Designing a Minibinder for a MaoC-like Domain-Containing Protein

How can one small protein meet both an exposed strand, whose backbone offers hydrogen bonds, and a neighbouring surface that mixes aromatic and charged side chains? That is the problem this MaoC-like domain-containing protein poses for a 79-residue minibinder. Every structure and binding outcome here is computed, and none comes from measurement.

Target sequence: MGVGETVKISRKFSEKDVEKRSNLTGDANPIFLSREFAREVGFDRQLIPGDLLGTIISNILGTKLPGLGTNWLKQEFRFLNPAYVGDEITGKVEITRIRPEKDLVDLKNTCIRSDGTTVLQGKSLVLVKDLQQS

Starting binder: SNTSVFVFLVENNGKPRFVRVTVSDDGPDVSVDGELKKSKSYGPQPYPLTIIIELEPDSIKVTVETDGKKYTFTFDLDN

In silico complex, binder last:
Amino acid sequence: MGVGETVKISRKFSEKDVEKRSNLTGDANPIFLSREFAREVGFDRQLIPGDLLGTIISNILGTKLPGLGTNWLKQEFRFLNPAYVGDEITGKVEITRIRPEKDLVDLKNTCIRSDGTTVLQGKSLVLVKDLQQS
Amino acid sequence: SNTSVFVFLVENNGKPRFVRVTVSDDGPDVSVDGELKKSKSYGPQPYPLTIIIELEPDSIKVTVETDGKKYTFTFDLDN
């Protein structure tokens, strides 16, 4: 694991995926569930909830880079543009700094929809234990 | 009319915690495991919106930045 190392994962969130999120969380905001409502408030169609975009980053952090043994200390999510239900979203995570004496890793993150628009920029500070020492 | 909700499941000191951020015309509200804290400012534009979650041993700090304003919510979690 080194500075500059990157991982990408792409996801598409369907209307059914967003409905499942709403049922699980109790968040029935019509901007995520009703095309008519989304258009009334100035969007092309239903939005992907921002927390679902964050799950792409969380999945990379916990399973790929840095991977198993990663604990969040700080997460910054900066939502720049809407992402729409049905869009294919590519999440990217890149290591920017490693402080091995403190078990700390700094990362930068993005989510980009298929037209090249950045919908999420973020930073992560995580604690990563050296599994070879356990 | 412009309301956004963000729900994060995080782990703090070995315990799962539910962080909910709601951003509406009345500004951001944040809750952790149902304990709600409200802002008293008028509503933000939906973009850009920044949410920062910081996990300390005995607290969760959530910062929401929108419409050039920054709102900080701190939840003490005596474990």

In the starting model, the binder's fourth strand pairs with the target strand from Leu73 to Phe79, while its first strand lies across target Thr25, Gly50 and Asp51. All changes are made in the binder. Each design is compared with the baseline, the best design up to that point.

1. Problem: Binder Tyr47, in a loop, rests against target Phe43, Phe79, Leu80, Asn81 and Pro82. What is the predicted net effect of Tyr47→Phe on binding? Solution: Essentially none, so the baseline stays. Phenylalanine meets the same five residues, suggesting that the ring does the work and the hydroxyl is dispensable.

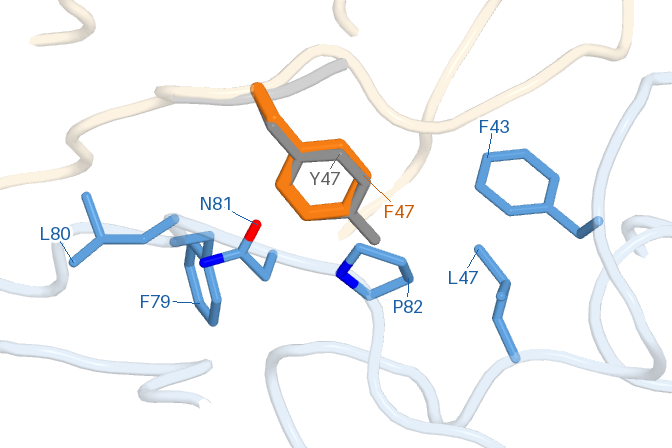
Tyr47→Phe near target Phe43, Leu47 and Phe79 to Pro82, with the old side chain gray, the new one orange and target residues blue. Each close-up shows one of several predicted models, with close polar atoms joined by dashes; a bond that most other predictions lack is treated as absent in the text.

2. Problem: Binder Ser4 grazes target Asn29, Phe6 lies against target Gly50 and Phe79, Arg17 has no lasting contact, and Tyr47 sits as before. Are Ser4→Thr, Phe6→Tyr, Arg17→His and Tyr47→Phe likely to reinforce the interaction? Solution: Yes, it is predicted to strengthen, and all four changes enter the baseline. Thr4 also brushes target Phe32, both rings keep their partners, and His17 remains out of contact. Such similar contacts do not reveal which change helps.

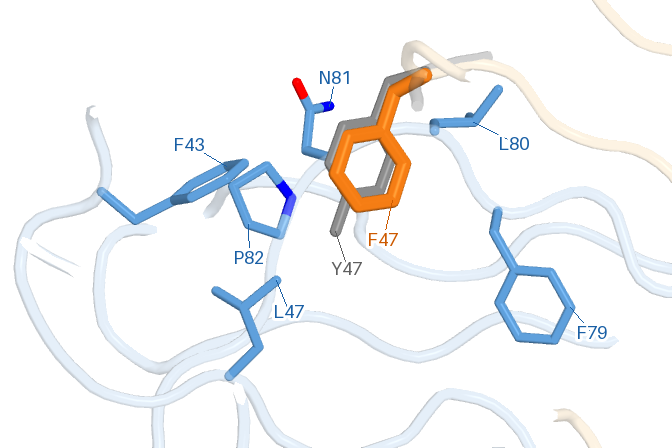
Tyr47→Phe beside target Phe43, Leu47 and Phe79 to Pro82.

3. Problem: Binder Val7 touches target Thr25 and makes a backbone hydrogen bond to Asp51. Ile52 lies against target Lys74 and Glu76, Leu55 meets Trp72 and pairs with Leu73, and Glu35 has no regular partner. Do Val7→Glu, Glu35→Asp, Ile52→Thr and Leu55→Phe leave the modelled target more firmly bound? Solution: No, far less firmly, and no reliable binding arrangement emerges. A new negative charge near target Asp51 could be responsible, but so could the other changes.

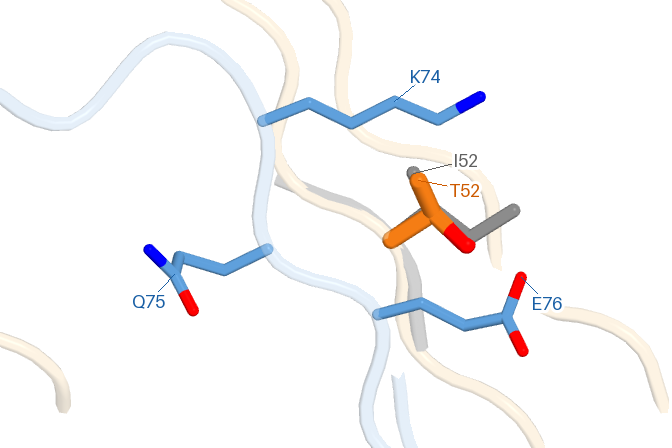
Ile52→Thr beside target Lys74, Gln75 and Glu76.

4. Problem: Along the binder's pairing strand, Leu49 bonds to the backbone of target Phe79, Thr50 touches Glu76, Ile52 spans Lys74 and Glu76, and Glu54 touches Lys74. Are Leu49→Phe, Thr50→Gln, Ile52→Met and Glu54→Pro a good idea or a bad one for predicted binding? Solution: A bad one, as it drops sharply and the binder cannot be placed with confidence. Proline lacks a backbone NH and tends to disrupt strands, making it a plausible but unproven cause.

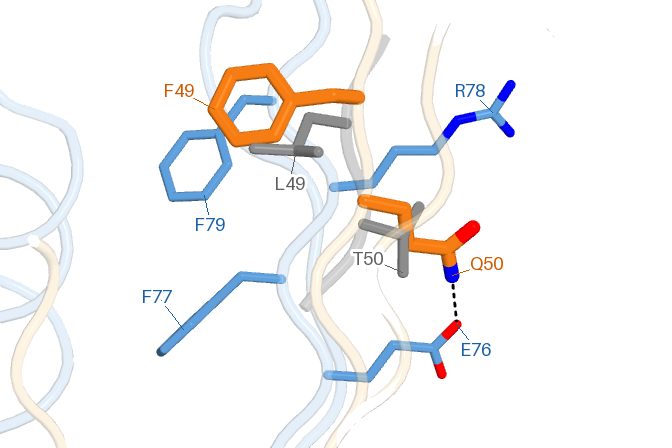
Thr50→Gln and Leu49→Phe opposite target Glu76 to Phe79.

5. Problem: Binder Thr4 brushes target Asn29 and Phe32, Tyr6 covers Gly50 and Phe79, Val10 touches Trp72, and Arg20 hydrogen-bonds to the Thr25 backbone. What net effect is expected from Thr4→Asp, Tyr6→Phe, Val10→Asn and Arg20→Ser? Solution: A net loss in predicted binding. Asp4 bonds to the backbone of target Gly50 and Asp51, but lies near Asp51's negative charge. Phe6 shifts to target Phe77, while binder positions 3, 5, 10 and 20 lose contacts. Repulsion and lost packing may both contribute.

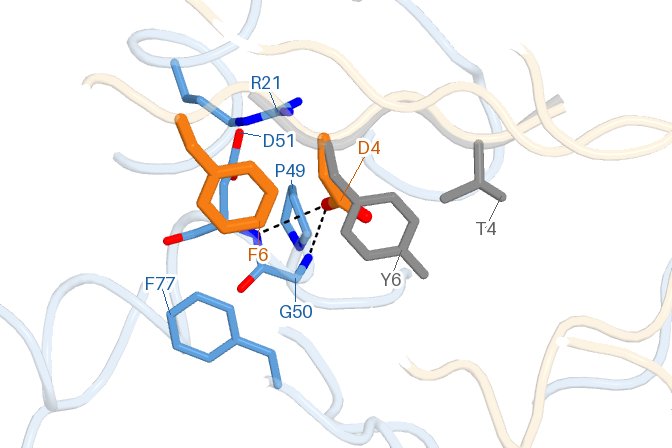
Tyr6→Phe and Thr4→Asp near target Arg21, Gly50, Asp51 and Phe77, with the old binder laid onto the new pose.

6. Problem: Binder Tyr6 rests on target Gly50 and Phe79. Is Tyr6→Phe alone likely to reinforce the interaction? Solution: No, it is likely undermined. Phe6 keeps both partners, so the contacts do not explain the loss. Since only the hydroxyl is removed, it appears useful here, and may account for some of the gain in design 2.

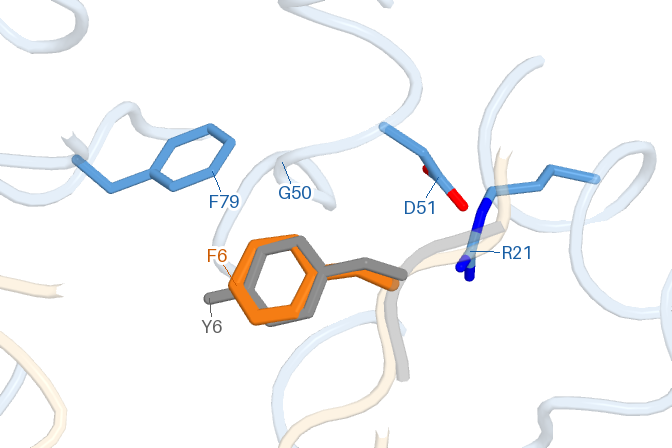
Tyr6→Phe among target Arg21, Gly50, Asp51 and Phe79.

7. Problem: Binder Phe8, Ile51 and Leu55 lie against target Phe77, Phe79 and Trp72 respectively, and Ile53 pairs with target Gln75. Would Phe8→Ser, Ile51→Val, Ile53→Val and Leu55→Ala give a firmer predicted hold? Solution: No, a weaker one. The strand's backbone bonds survive and Ser8 hydrogen-bonds to target Gln75, but all three side chains lose their aromatic partners. Binder Tyr6 reaches target Phe77 while leaving Gly50. Backbone pairing probably cannot compensate for the reduced nonpolar bulk.

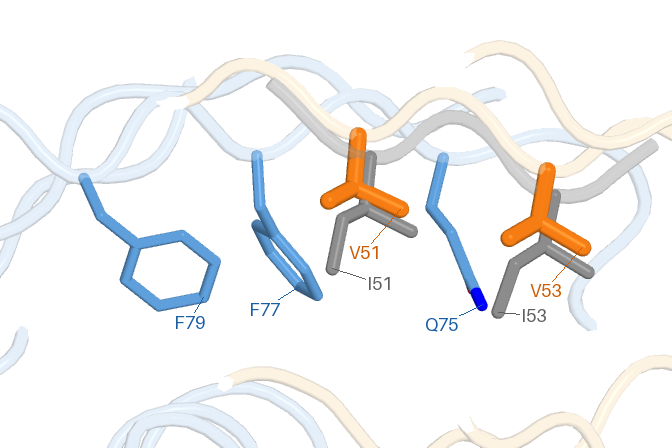
Ile51→Val and Ile53→Val opposite target Gln75, Phe77 and Phe79.

8. Problem: Binder Ser39 sits in a loop with no lasting target contact. Is Ser39→Phe a good or bad idea for binding in the model? Solution: Good, since predicted affinity rises greatly, and this becomes the baseline. Phe39 has no stable target contact either. However, binder Tyr42 now rests on target Pro30 and the Gly43 backbone bonds to target Asn29, while binder Phe47 leaves target Phe43. The new ring may act indirectly, settling the loop against the target.

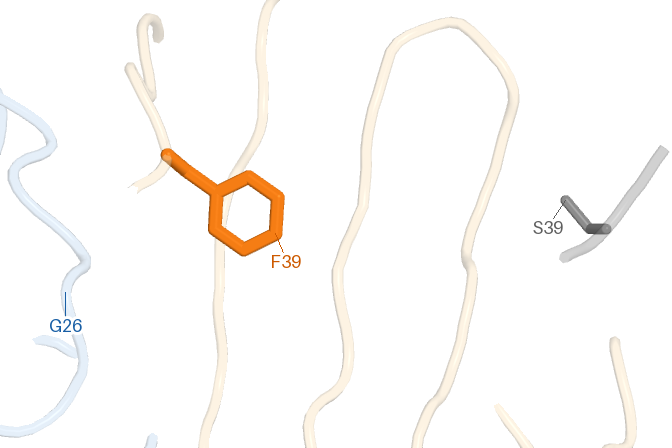
Ser39→Phe near target Gly26, with the old binder laid onto the new pose.

9. Problem: Binder Ile52 lies against target Lys74 and Glu76. What is the computed net effect of Ile52→Thr alone? Solution: A large loss in predicted binding. Thr52 retains both neighbours, and contacts even appear elsewhere, including a salt bridge from binder Glu54 to target Lys74. Charged side chains have nonpolar stems, which isoleucine may cover better than the smaller, polar threonine does.

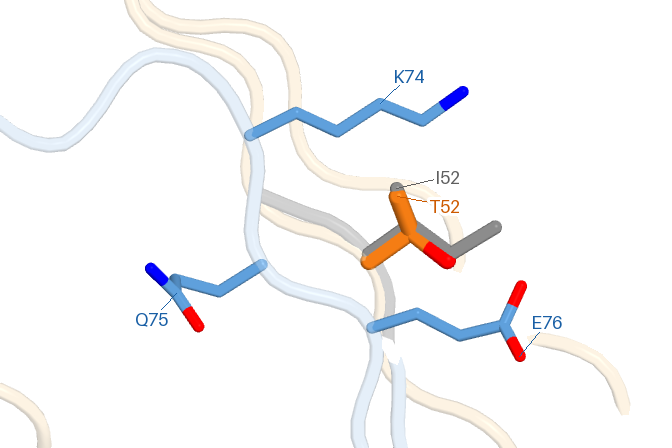
Ile52→Thr across from target Lys74, Gln75 and Glu76.

10. Problem: Binder Tyr6 covers target Gly50 and Phe79, Leu49 pairs with Phe79, Glu54 touches Lys74, and Phe39 has no direct partner. Are Tyr6→Gln, Phe39→Met, Leu49→Ile and Glu54→Arg likely to strengthen the interaction? Solution: No, it is predicted to weaken severely, with no dependable placement of the binder. Two rings disappear and a positive charge arrives beside target Lys74, any of which could be costly.

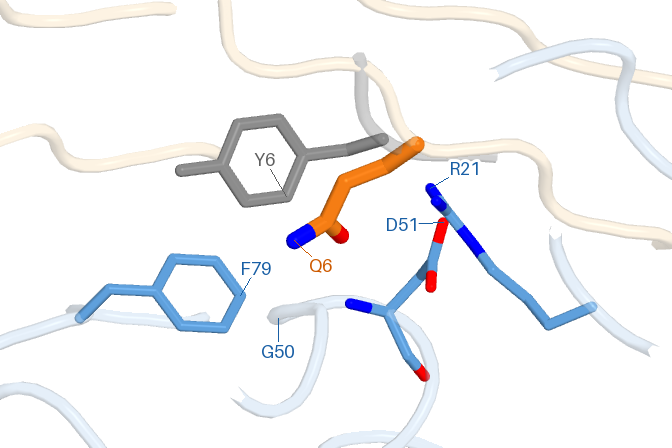
Tyr6→Gln near target Arg21, Gly50, Asp51 and Phe79, with the variant laid onto the earlier design's pose.

11. Problem: Pro28, in the binder's third strand, makes no sustained target contact. Does Pro28→Ile leave the modelled target more firmly held? Solution: No, less firmly. Ile28 also stays clear of the target, yet binder Tyr42 and Gly43 lose their contacts and Thr50 leaves target Arg78. Regaining target Phe43 and forming the Lys74 salt bridge do not compensate. Proline may help maintain the binder's shape.

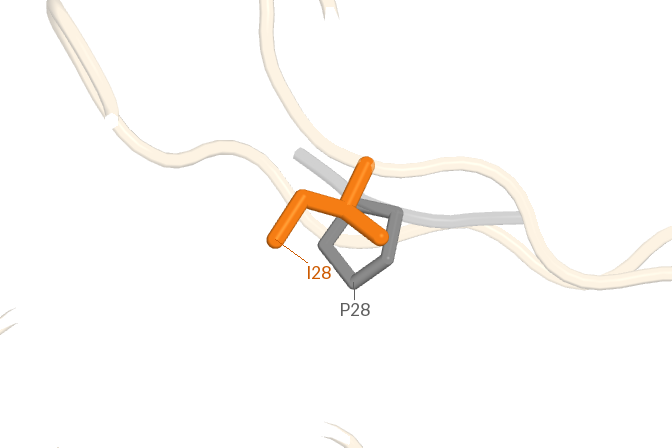
Pro28→Ile, with no target residue close enough to draw.

12. Problem: Binder Lys38 grazes target Gly26, and Phe47 spans target Phe79 to Pro82. Ile51 pairs with target Phe77 and touches Phe79, while Leu55 meets Trp72 and Leu73. Are Lys38→Ser, Phe47→Leu, Ile51→Leu and Leu55→Trp good or bad for predicted affinity? Solution: Bad, with a steep fall. Leu51 keeps its partners and Trp55 additionally reaches target Lys74 and Gln75. But Leu47 retains only target Phe79, and binder positions 38, 42 and 43 disengage. The lost loop contacts probably outweigh the tryptophan's wider reach.

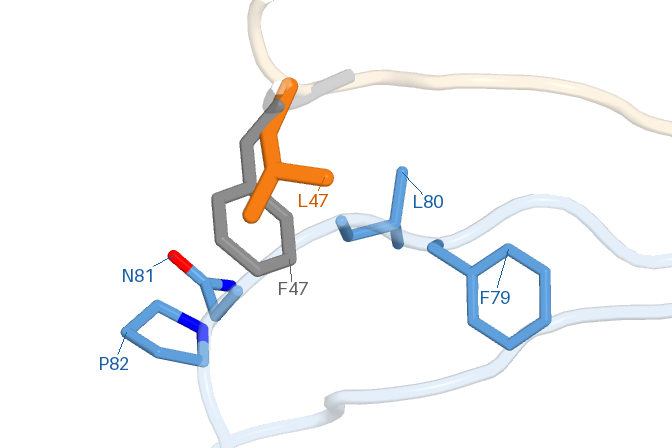
Phe47→Leu beside target Phe79, Leu80, Asn81 and Pro82.

13. Problem: Binder Tyr42 rests on target Pro30, while His17, Phe39 and Thr72 have no lasting partners. What net effect is predicted for His17→Arg, Phe39→Val, Tyr42→Lys and Thr72→Glu? Solution: A large net loss. None of the new residues holds the target, and binder Gly43 loses its bond, although the binder's N-terminal end gains contacts. Removing both rings may unsettle the loop, but no single change can be blamed.

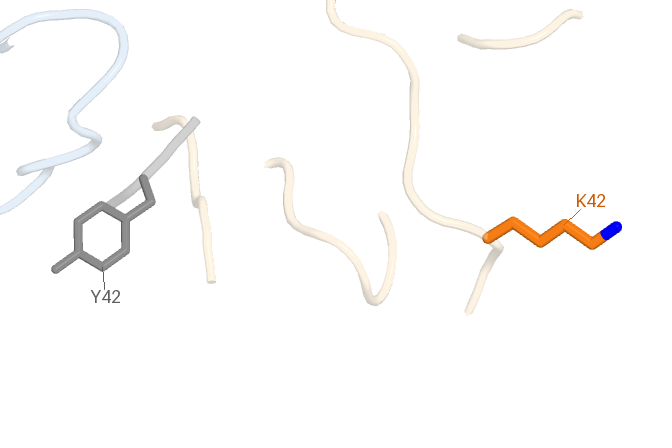
Tyr42→Lys, with the old binder laid onto the new pose and no target residue close enough to draw.

14. Problem: Binder Ser41 has no regular contact, and Pro48 skims target Phe79 and Leu80. Ile52 spans target Lys74 and Glu76, while Ile53 touches Trp72 and pairs with Gln75. Are Ser41→His, Pro48→Leu, Ile52→Leu and Ile53→Trp likely to reinforce binding? Solution: No, it is likely much weakened, and the model finds no convincing complex. Tryptophan may crowd the interface, and replacing two strand-favoring isoleucines may loosen the pairing.

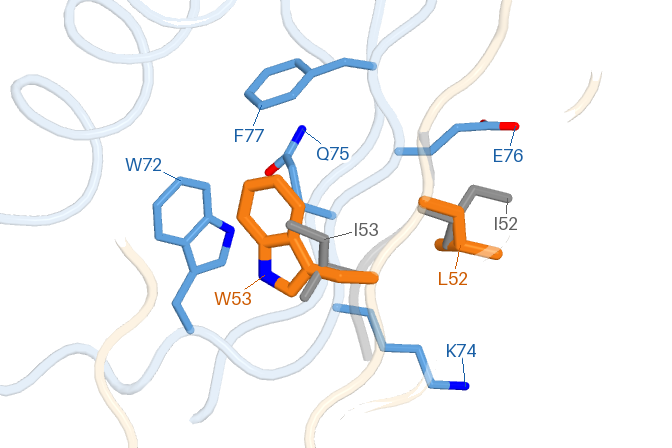
Ile53→Trp and Ile52→Leu opposite target Trp72 and Lys74 to Phe77.

15. Problem: Thr66, in the binder's fifth strand, has no lasting target contact. Is the target expected to be held more firmly with Thr66→Arg? Solution: No, far less firmly. Arg66 gains no target partner. Binder Tyr42 and Gly43 disengage and Leu55 loses its packing with target Leu73, though Phe47 regains target Phe43. An indirect disturbance of the binder's sheet is possible, but the contacts leave the cause unclear.

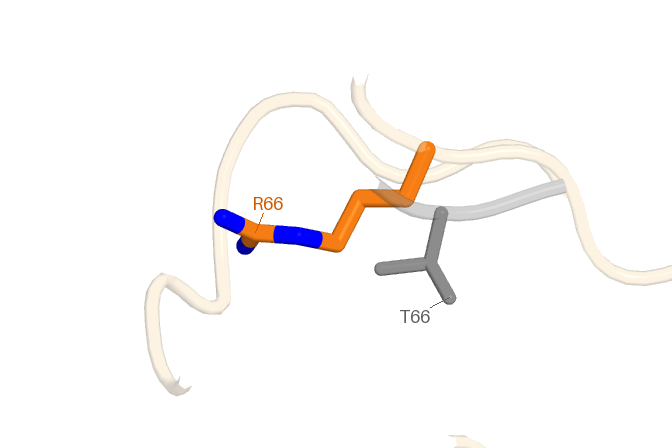
Thr66→Arg, with no target residue near enough to show.

16. Problem: The backbone of binder Gly43 hydrogen-bonds to target Asn29. Is Gly43→Gln a good or bad idea for modelled binding? Solution: Bad, as predicted affinity falls sharply. Gln43 has no stable target contact, and binder Tyr42 leaves target Pro30, though the target Phe43 contact and Lys74 salt bridge appear. Glycine may allow a backbone shape that glutamine cannot easily adopt.

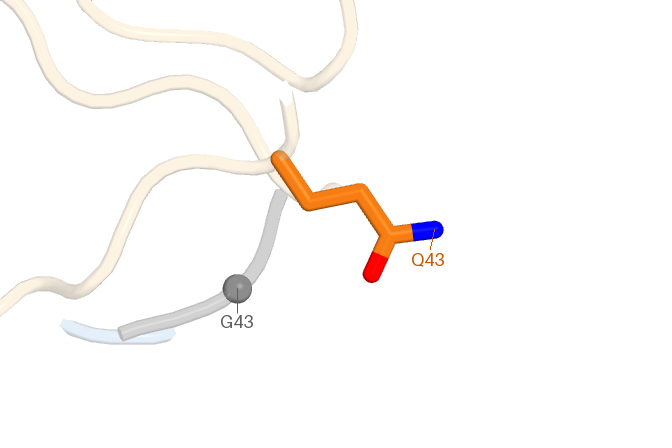
Gly43→Gln, with the old binder laid onto the new pose and no target residue within drawing range.

The best design overall is design 8, carrying Ser4→Thr, Phe6→Tyr, Arg17→His, Ser39→Phe and Tyr47→Phe. It is predicted to bind far better than the starting binder, with a confidently modelled interface.

Final binder: SNTTVYVFLVENNGKPHFVRVTVSDDGPDVSVDGELKKFKSYGPQPFPLTIIIELEPDSIKVTVETDGKKYTFTFDLDN

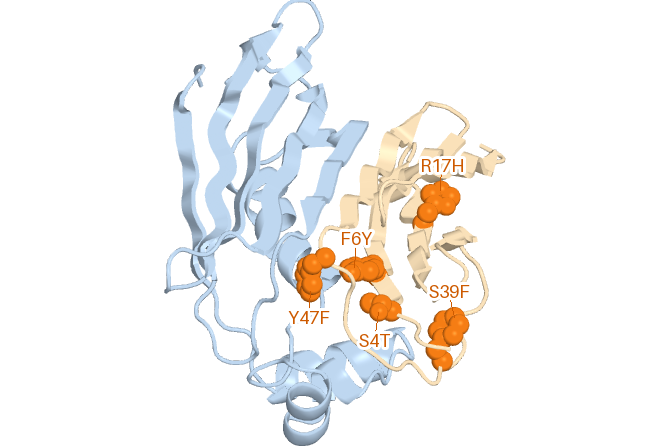
The whole final complex, with the target pale blue, the binder pale orange and side chains that differ from the start as orange spheres.

The predictions favor a binder strand whose positions 49, 51, 53 and 55 pair with target Phe79, Phe77, Gln75 and Leu73. Isoleucine at binder position 52 suits target Lys74 and Glu76. Substantial nonpolar side chains at binder positions 8, 51 and 55 appear to suit the target's aromatic residues, though these are only tested in groups. Binder position 6 prefers tyrosine to phenylalanine, while either ring serves at 47.

They also favor a binder loop with Phe39 and Gly43, presenting Tyr42 to target Pro30 and a backbone hydrogen bond to target Asn29. Binder Pro28 and Thr66 are worth keeping despite lacking direct contact. The predictions argue against threonine at binder position 52 and, more tentatively, against proline in the pairing strand, negative charge near target Asp51 and positive charge beside target Lys74.